# A minibinder for ZapA, change by change

The target is cell division protein ZapA from Bradyrhizobium.

Target sequence: MTSYSMIKVGNDYVVQANDKCILKVGSRRRAAQLISEATDLLNALAAVESPEIAPEAPSLQRETPELP

Starting binder sequence: HPSLADKLLAIRFLPLIAAFYIRILGNIAMWKRMVRRRERMAKKAGGEDKKRLKREIRILKRKIRISYGLKKRAEKLMQKIIDIIMQ

Computed backbone of the complex, before any changes:
């Protein structure tokens, strides 16, 4: 899972992904916006990928062993 | 003006977002194939099988619709990163 963070270096803000520096900007707000956009995109992508249909060959029966 | 170090850092961000973009495109292609297959099956099905297939088609089409929105968001984010690199 990709984790984004931000640190200040001199007059600039450095964005990190999994502890790797990936972006440097002079605006804290811009850095925060980019982190937020990337995080929101990843979360939305994971949500739409959530299984709701059996993905393989057609299941003969969707048996529900979980209970009634 | 942006330093070489600033440009190199921004270049590392772009591939991460591009990977999301490629994943989104792959999802759309996969779900479209699943819709087409289910549409063919539903033409021949009846009763509960047909109802299940139609529900699954509805779900897949929603995922595709949402994913076109994500595609646009990824494109815009990549453009923002490119703009930082080019300034």
């Amino acid at each position: 899972m990709t984790s984004y963070s931000m640190i200040k270096v001199g007059n600039d803000y450095v964005v990190q992904a999994n502890d790797k520096c990936i972006l440097k900007v002079g605006s804290r707000r811009r850095a925060a916006q980019l982190i937020s956009e990337a995080t929101d995109l990843l979360n939305a992508l994971a949500a739409v990928e959530s299984p709701e249909i059996a993905p393989e060959a057609p299941s003969l029966q969707r048996e529900t062993p979980e209970l009634p | 003006h942006p330093s070489l170090a600033d440009k190199l850092l921004a270049i590392r961000f772009l591939p991460l977002i591009a990977a999301f973009y490629i994943r989104i495109l792959g999802n759309i292609a996969m779900w479209k194939r699943m819709v087409r297959r289910r549409e063919r099956m539903a033409k021949k099905a009846g009763g509960e099988d047909k109802k299940r297939l139609k529900r699954e088609i509805r779900i897949l089409k929603r995922k595709i619709r949402i994913s076109y929105g994500l595609k646009k968001r990824a494109e815009k984010l990549m453009q923002k990163i490119i703009d930082i690199i080019m300034q």

Every structure and binding outcome here is a prediction, with no experimental measurement behind it.

## Around target Lys24, Arg30 and Leu41

The first step changes binder aspartate 6 to glutamate and methionine 34 to tryptophan. Asp6 forms a salt bridge with target Lys24, while Met34 grazes target Ile53 and Ala54. Predicted affinity is essentially unchanged. Glu6 still touches Lys24 but loses the bridge, and Trp34 reaches target Glu56, so a loss and a gain may cancel. The starting binder remains the parent sequence, which is replaced only when a step improves on it.

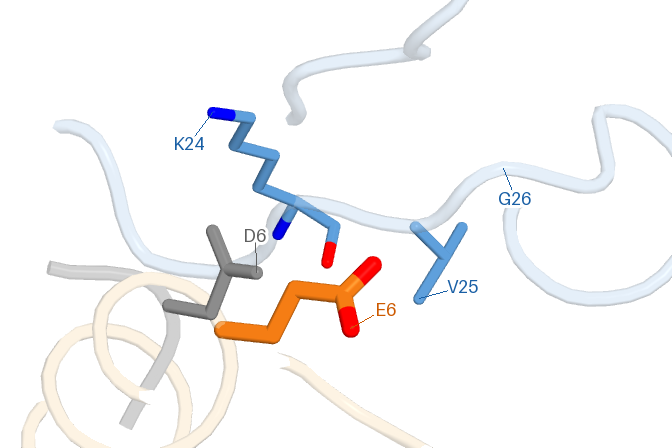
Aspartate 6 to glutamate near target Lys24, with the old side chain gray, the new one orange and target residues blue. Here and below, any dashes link polar atoms that lie close in one sampled model; only those that persist from model to model count as bonds in the text.

Next, binder arginine 73 changes to lysine and isoleucine 84 to aspartate. Arg73 lies against target Leu41, and Ile84 against target Arg30. The prediction is level with the parent sequence, so neither change is kept. Lys73 finds no lasting contact, while Asp84 forms a salt bridge with Arg30, perhaps offsetting the lost packing.

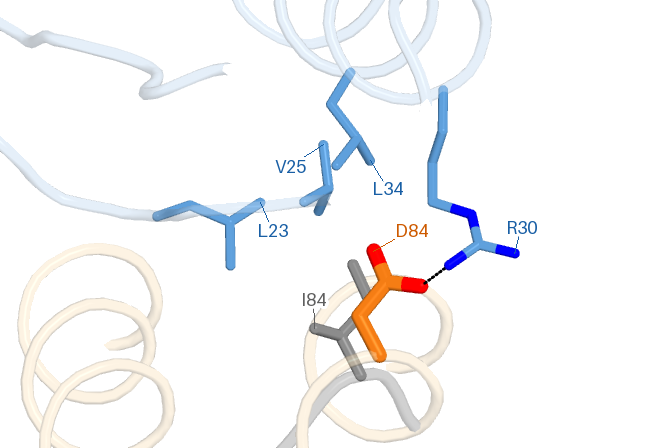
Isoleucine 84 to aspartate, with target Leu23, Val25, Arg30 and Leu34.

Binder arginine 73, resting on target Leu41, now changes to methionine alone. Predicted affinity holds steady, and the parent sequence stays. Met73 touches target Asp40 and Leu41, and binder Ala74 also meets Leu41, but binder Asp6 stops packing against target Lys24. The positive charge at position 73 appears dispensable.

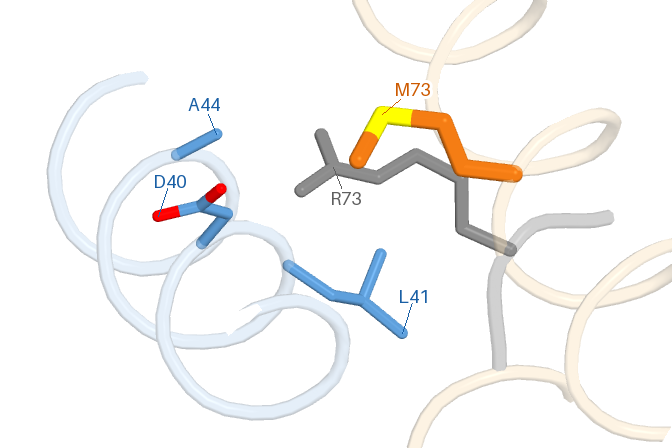
Arginine 73 to methionine, with target Asp40, Leu41 and Ala44.

## The target helix and its neighboring strands

This step changes binder phenylalanine 13 to tyrosine and serine 67 to tryptophan. Phe13 sits among target Tyr4, Ile22, Leu23, Leu34 and Ala38, whereas Ser67 only brushes target Val48. Predicted affinity decreases sharply, and both changes are discarded. The binder can no longer be placed reliably, so its new contacts are unknown. Burying a hydroxyl in a largely nonpolar pocket could be costly, as could crowding in a tryptophan.

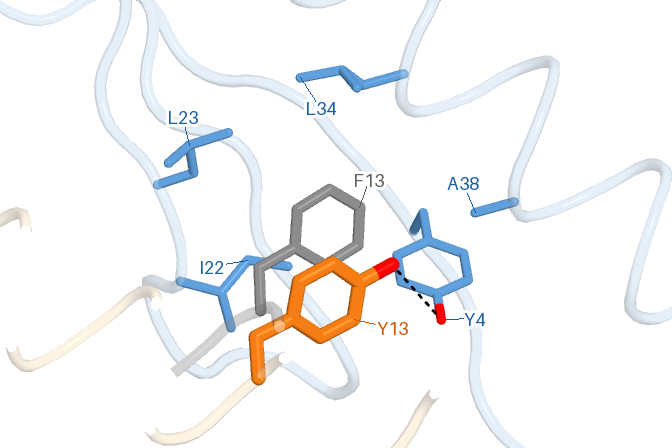
Phenylalanine 13 to tyrosine, with target Tyr4, Ile22, Leu23, Leu34 and Ala38.

Binder asparagine 27 changes to valine, together with alanine 74 to leucine. Asn27 hydrogen-bonds to target Glu49, and Ala74 just reaches target Leu41. The pair comes out behind in the prediction and is dropped. Val27 touches Glu49 without a hydrogen bond, Leu74 gains nothing, and binder Phe13, Leu16 and Phe20 lose some packing. Valine, nonpolar and a poor helix former, may be ill suited to a helical site beside a charge.

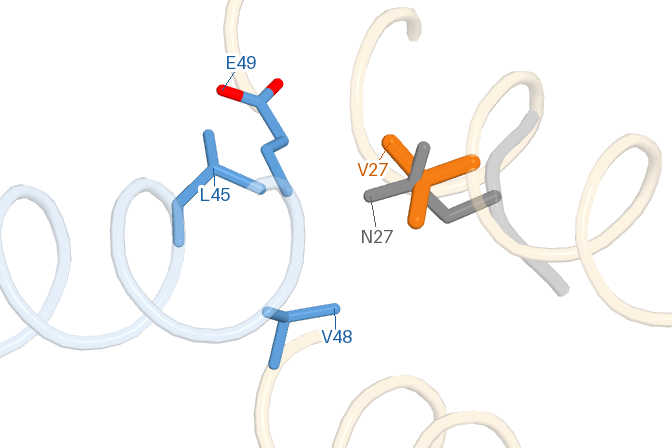
Asparagine 27 to valine, with target Leu45, Val48 and Glu49.

The following step isolates binder alanine 74 to leucine, at the edge of target Leu41. Predicted binding is about the same, so alanine stays. Leu74 still hardly meets Leu41, whose packing shifts from binder Phe20 and Leu70 to binder Leu77. Since leucine alone is tolerated, the previous decrease probably involves Val27.

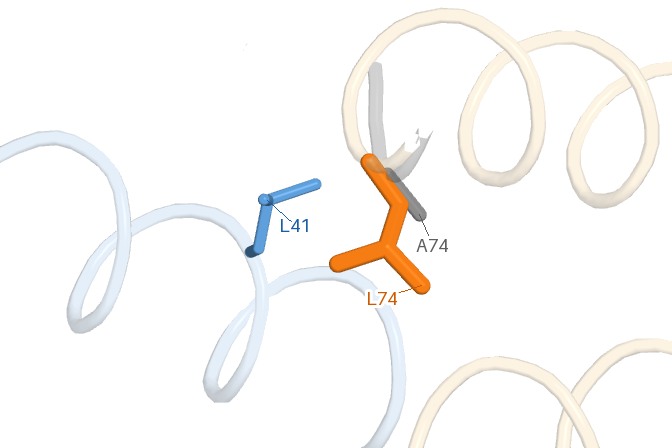
Alanine 74 to leucine, beside target Leu41.

Now binder arginine 38 changes to histidine and leucine 77 to valine. Arg38 skims target Ile53 and Ala54, while Leu77 covers target Glu37 and Ala38. This variant is predicted to bind worse and is set aside. His38 has no stable contact, Val77 scarcely reaches Glu37, and binder Lys63 loses its salt bridge to target Glu52. Valine may be too short here, although either change could be responsible.

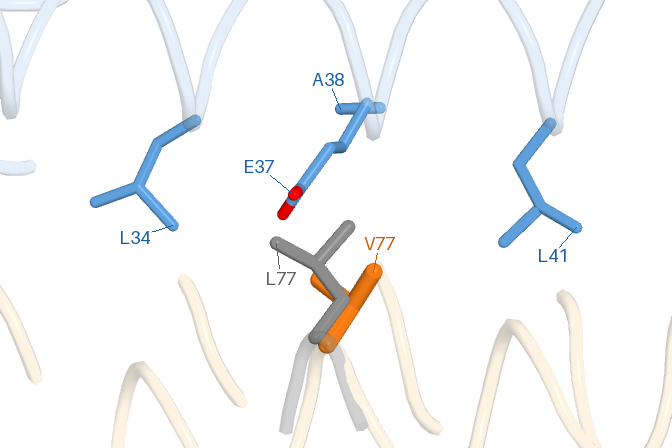
Leucine 77 to valine, with target Leu34, Glu37, Ala38 and Leu41.

Binder phenylalanine 20 to methionine is paired with arginine 73 to methionine. Both old residues touch target Leu41, and Phe20 also touches target Leu42. Predicted affinity increases, making this the parent sequence. Met20 keeps both leucines and adds target Leu45, while Met73 meets target Asp40 and Leu41. Because Met73 alone makes little difference, the gain probably depends on position 20, where a side chain slimmer than a ring may fit more easily.

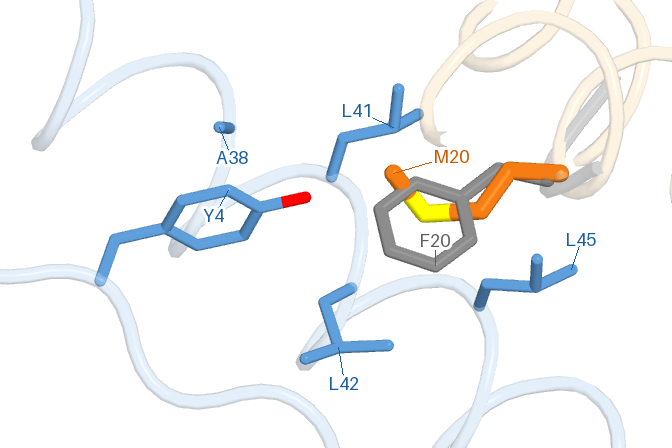
Phenylalanine 20 to methionine, with target Leu41, Leu42 and Leu45.

From there, binder methionine 20 changes to aspartate and asparagine 27 to aspartate. Met20 spans target Leu41, Leu42 and Leu45, and Asn27 hydrogen-bonds to target Glu49. The pair comes out ahead in the prediction and is carried forward. Asp20 retains only Leu41, and Asp27 lies against the like charge of Glu49. Both would ordinarily look unfavorable, so the contacts do not explain the gain, and neither change can be credited separately.

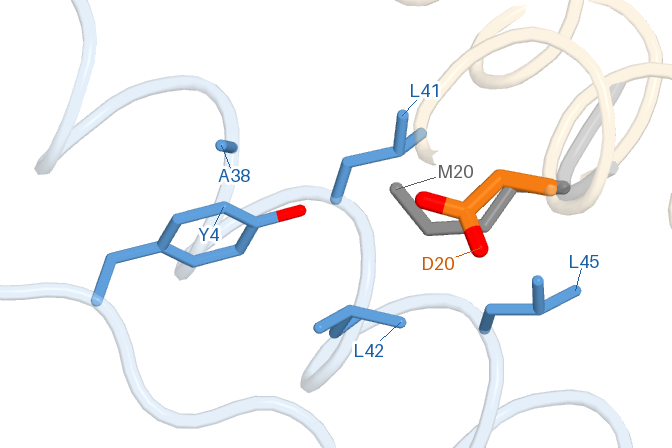
Methionine 20 to aspartate, with target Leu41, Leu42 and Leu45.

Binder tryptophan 31, which lies across target Val48 and Glu49, changes to tyrosine. There is no clear shift in predicted affinity, and tryptophan is retained. The smaller ring only grazes those residues, suggesting that close packing here adds little.

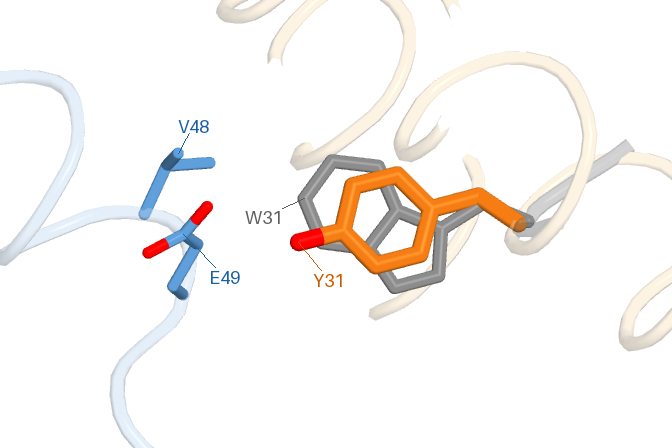
Tryptophan 31 to tyrosine, with target Val48 and Glu49.

## Near the target strand at Ile22

Binder alanine 10 changes to arginine. Ala10 shares a backbone hydrogen bond with target Ile22. The prediction is a tie, leaving the parent sequence in place. Arg10 leans on target Leu23 and the hydrogen bond is no longer seen, possibly an even exchange.

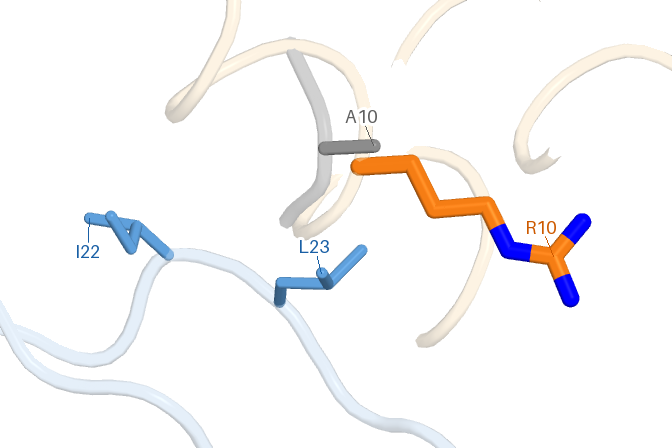
Alanine 10 to arginine, with target Ile22 and Leu23.

The next change is proline 15 to lysine, in the binder's first helix. Pro15 has no consistent contact with the target. Predicted affinity is higher, and Lys15 joins the parent sequence. Lysine has no consistent contact either, so the benefit may lie within the binder: proline lacks the backbone NH that helical hydrogen bonding needs, and replacing it could steady the helix carrying Phe13 and Leu16.

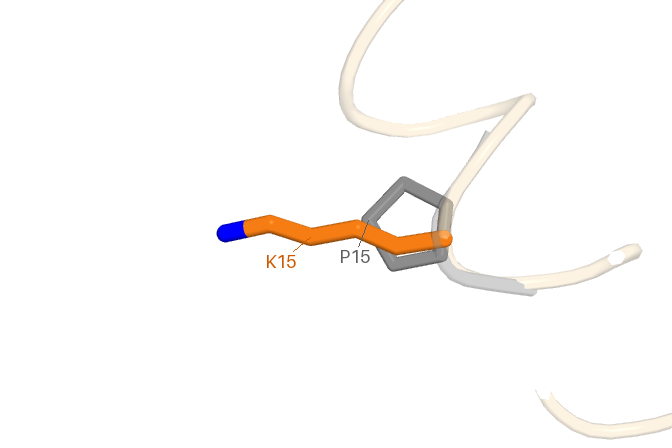
Proline 15 to lysine, with no target residue near enough to draw.

Binder leucine 9 changes to alanine, alongside serine 67 to asparagine. Leu9 rests on target Cys21, Ile22 and Leu23, and Ser67 lightly touches target Val48. Predicted affinity decreases, so neither is kept. Ala9 misses Leu23, binder Arg12 loses its packing against Ile22, and Asn67 remains marginal. Reduced coverage of the strand is a plausible cause, though Asn67 may contribute.

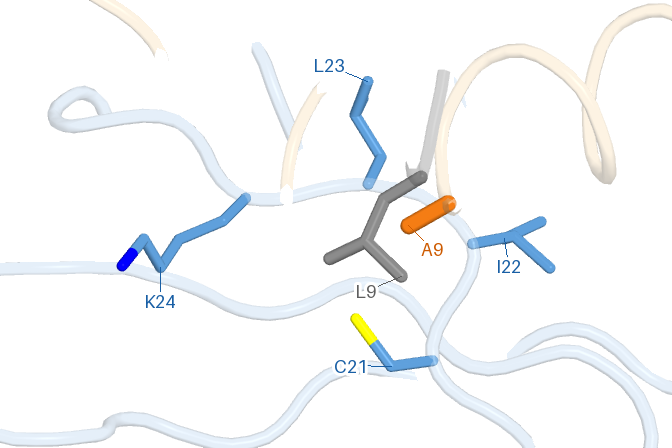
Leucine 9 to alanine, with target Cys21, Ile22, Leu23 and Lys24.

## From target Ile53 back to the strand

This step changes binder glutamate 56 to isoleucine and isoleucine 66 to asparagine. The old residues contact target Ile53 and Val48, respectively. The variant is predicted to bind about as well as the parent sequence, which stays. Ile56 has no settled contact, Asn66 only brushes Val48, and binder Leu60 loses its packing with Ile53. These peripheral contacts seem to matter little.

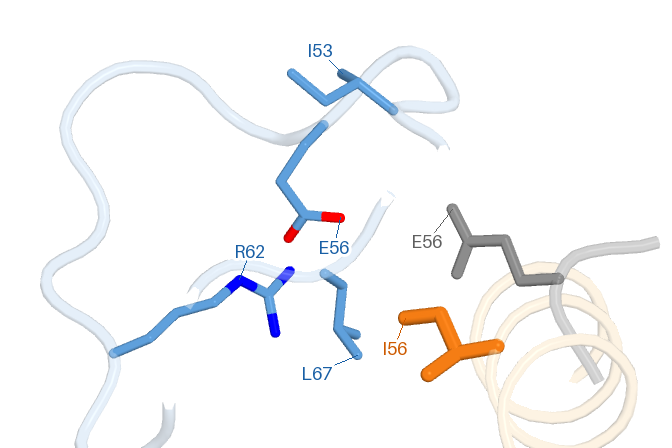
Binder glutamate 56 to isoleucine, with the target's Ile53, Glu56, Arg62 and Leu67.

Binder tryptophan 31 to tyrosine returns, now with methionine 73 to arginine. Trp31 covers target Val48 and Glu49, and Met73 touches target Leu41. Predicted affinity hardly moves, and neither change is adopted. Both new residues make only glancing contacts, and binder Asp20 loses its packing with Leu41. As in earlier steps, positions 31 and 73 appear tolerant.

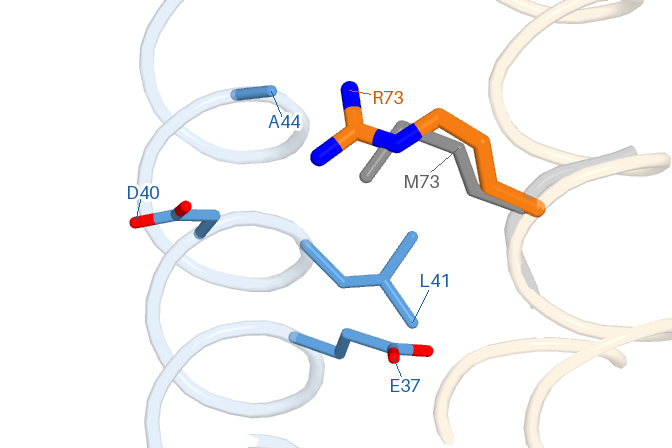
Methionine 73 to arginine, with target Glu37, Asp40, Leu41 and Ala44.

Next come binder leucine 9 to phenylalanine and leucine 77 to tryptophan. Leu9 lies along target Cys21, Ile22 and Leu23, and Leu77 against target Glu37 and Ala38. Predicted affinity is far lower, so both leucines stay. Phe9 loses Leu23, Trp77 loses Ala38, and binder Phe13 loses both. One or both larger rings may prop the surfaces apart and partly lift Phe13 from its pocket.

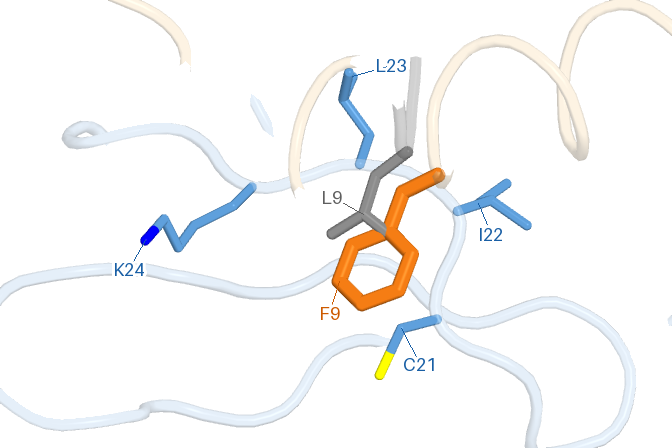
Leucine 9 to phenylalanine, with target Cys21, Ile22, Leu23 and Lys24.

## The two ends of the target helix

Binder leucine 60 changes to alanine. Leu60 contacts target Ile53, in the loop beyond the helix. Predicted binding is comparable, and the parent sequence is retained. Ala60 hardly reaches Ile53, again suggesting that packing there contributes little.

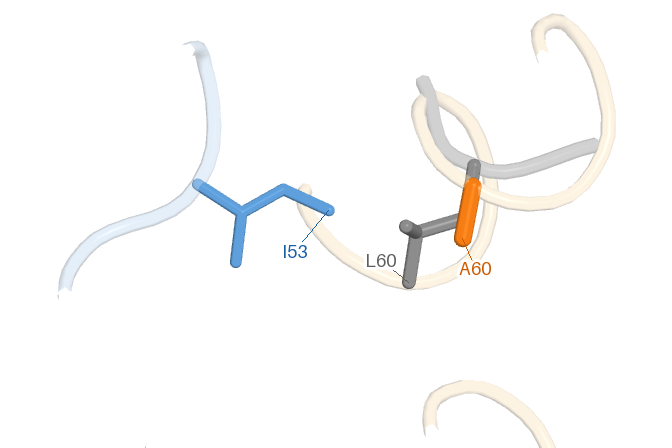
Leucine 60 to alanine, beside target Ile53.

Binder arginine 23 changes to alanine and isoleucine 84 to glutamine. Arg23 lies on target Leu45 and forms a salt bridge with target Glu49, while Ile84 touches target Leu23 and Arg30. The pair comes out even in the prediction and is not kept. Ala23 loses the bridge and most of its packing, while Gln84 meets target Val25 and hydrogen-bonds to Arg30. Either the bridge is dispensable or glutamine compensates.

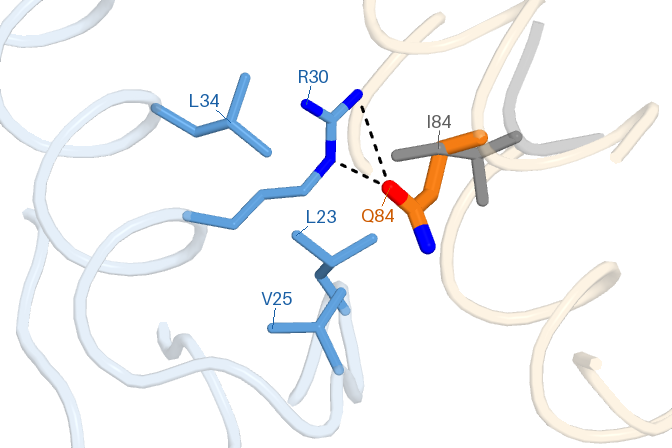
Isoleucine 84 to glutamine, with target Leu23, Val25, Arg30 and Leu34.

Binder arginine 23 to proline is combined with glutamate 56 to isoleucine. Arg23 engages target Leu45 and Glu49, and binder Glu56 touches target Ile53. The variant is predicted to bind worse and is dropped. Neither new residue holds a contact, and packing shifts at binder Asp20, Asp27 and Trp31. Since Ala23 and Ile56 are each tolerated in other pairs, distortion of the helix by proline is the likeliest explanation, though it is not isolated.

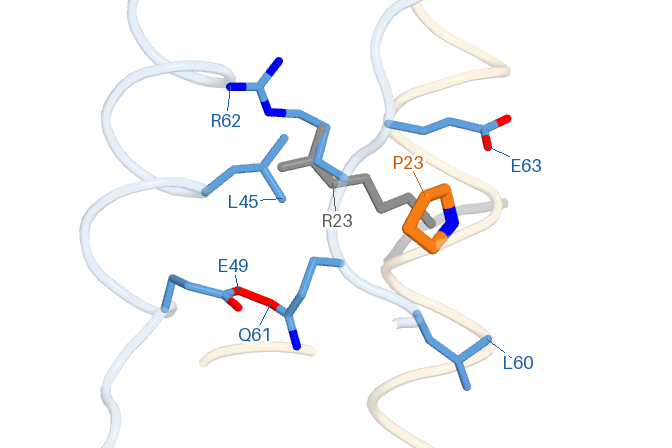
Arginine 23 to proline, with nearby target residues including Leu45 and Glu49.

## The whole interface

The best design is the parent sequence established by proline 15 to lysine. It differs from the start at Lys15, Asp20, Asp27 and Met73, and its predicted affinity is far higher, with a confidently modelled interface.

Final binder sequence: HPSLADKLLAIRFLKLIAADYIRILGDIAMWKRMVRRRERMAKKAGGEDKKRLKREIRILKRKIRISYGLKKMAEKLMQKIIDIIMQ

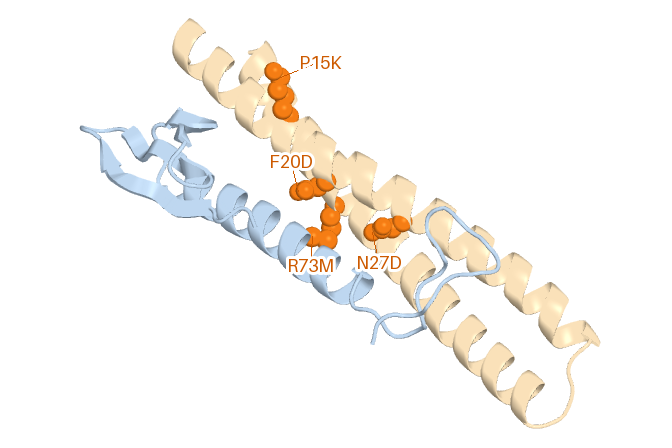
The final complex, with the target pale blue, the binder pale orange and side chains that differ from the start as orange spheres.

The predictions favor a helical binder with closely fitted nonpolar side chains where ZapA's strands meet its helix. Binder Phe13 fills the pocket there, Leu9 covers target Cys21 to Leu23, and Leu77 sits on target Glu37 and Ala38. Every variant altering these three falls behind, although each carries two changes.

Along the target helix, the predictions favor something smaller than phenylalanine at binder position 20 and a polar residue at 27, with the two aspartates supported only as a pair. Binder positions 31, 56, 60, 66, 73 and 84 appear more permissive, and an extra contact or salt bridge does not reliably raise predicted affinity. The modelled results argue against valine at 27, proline within the first helix, a hydroxyl on Phe13, and either shrinking or enlarging the leucines at 9 and 77.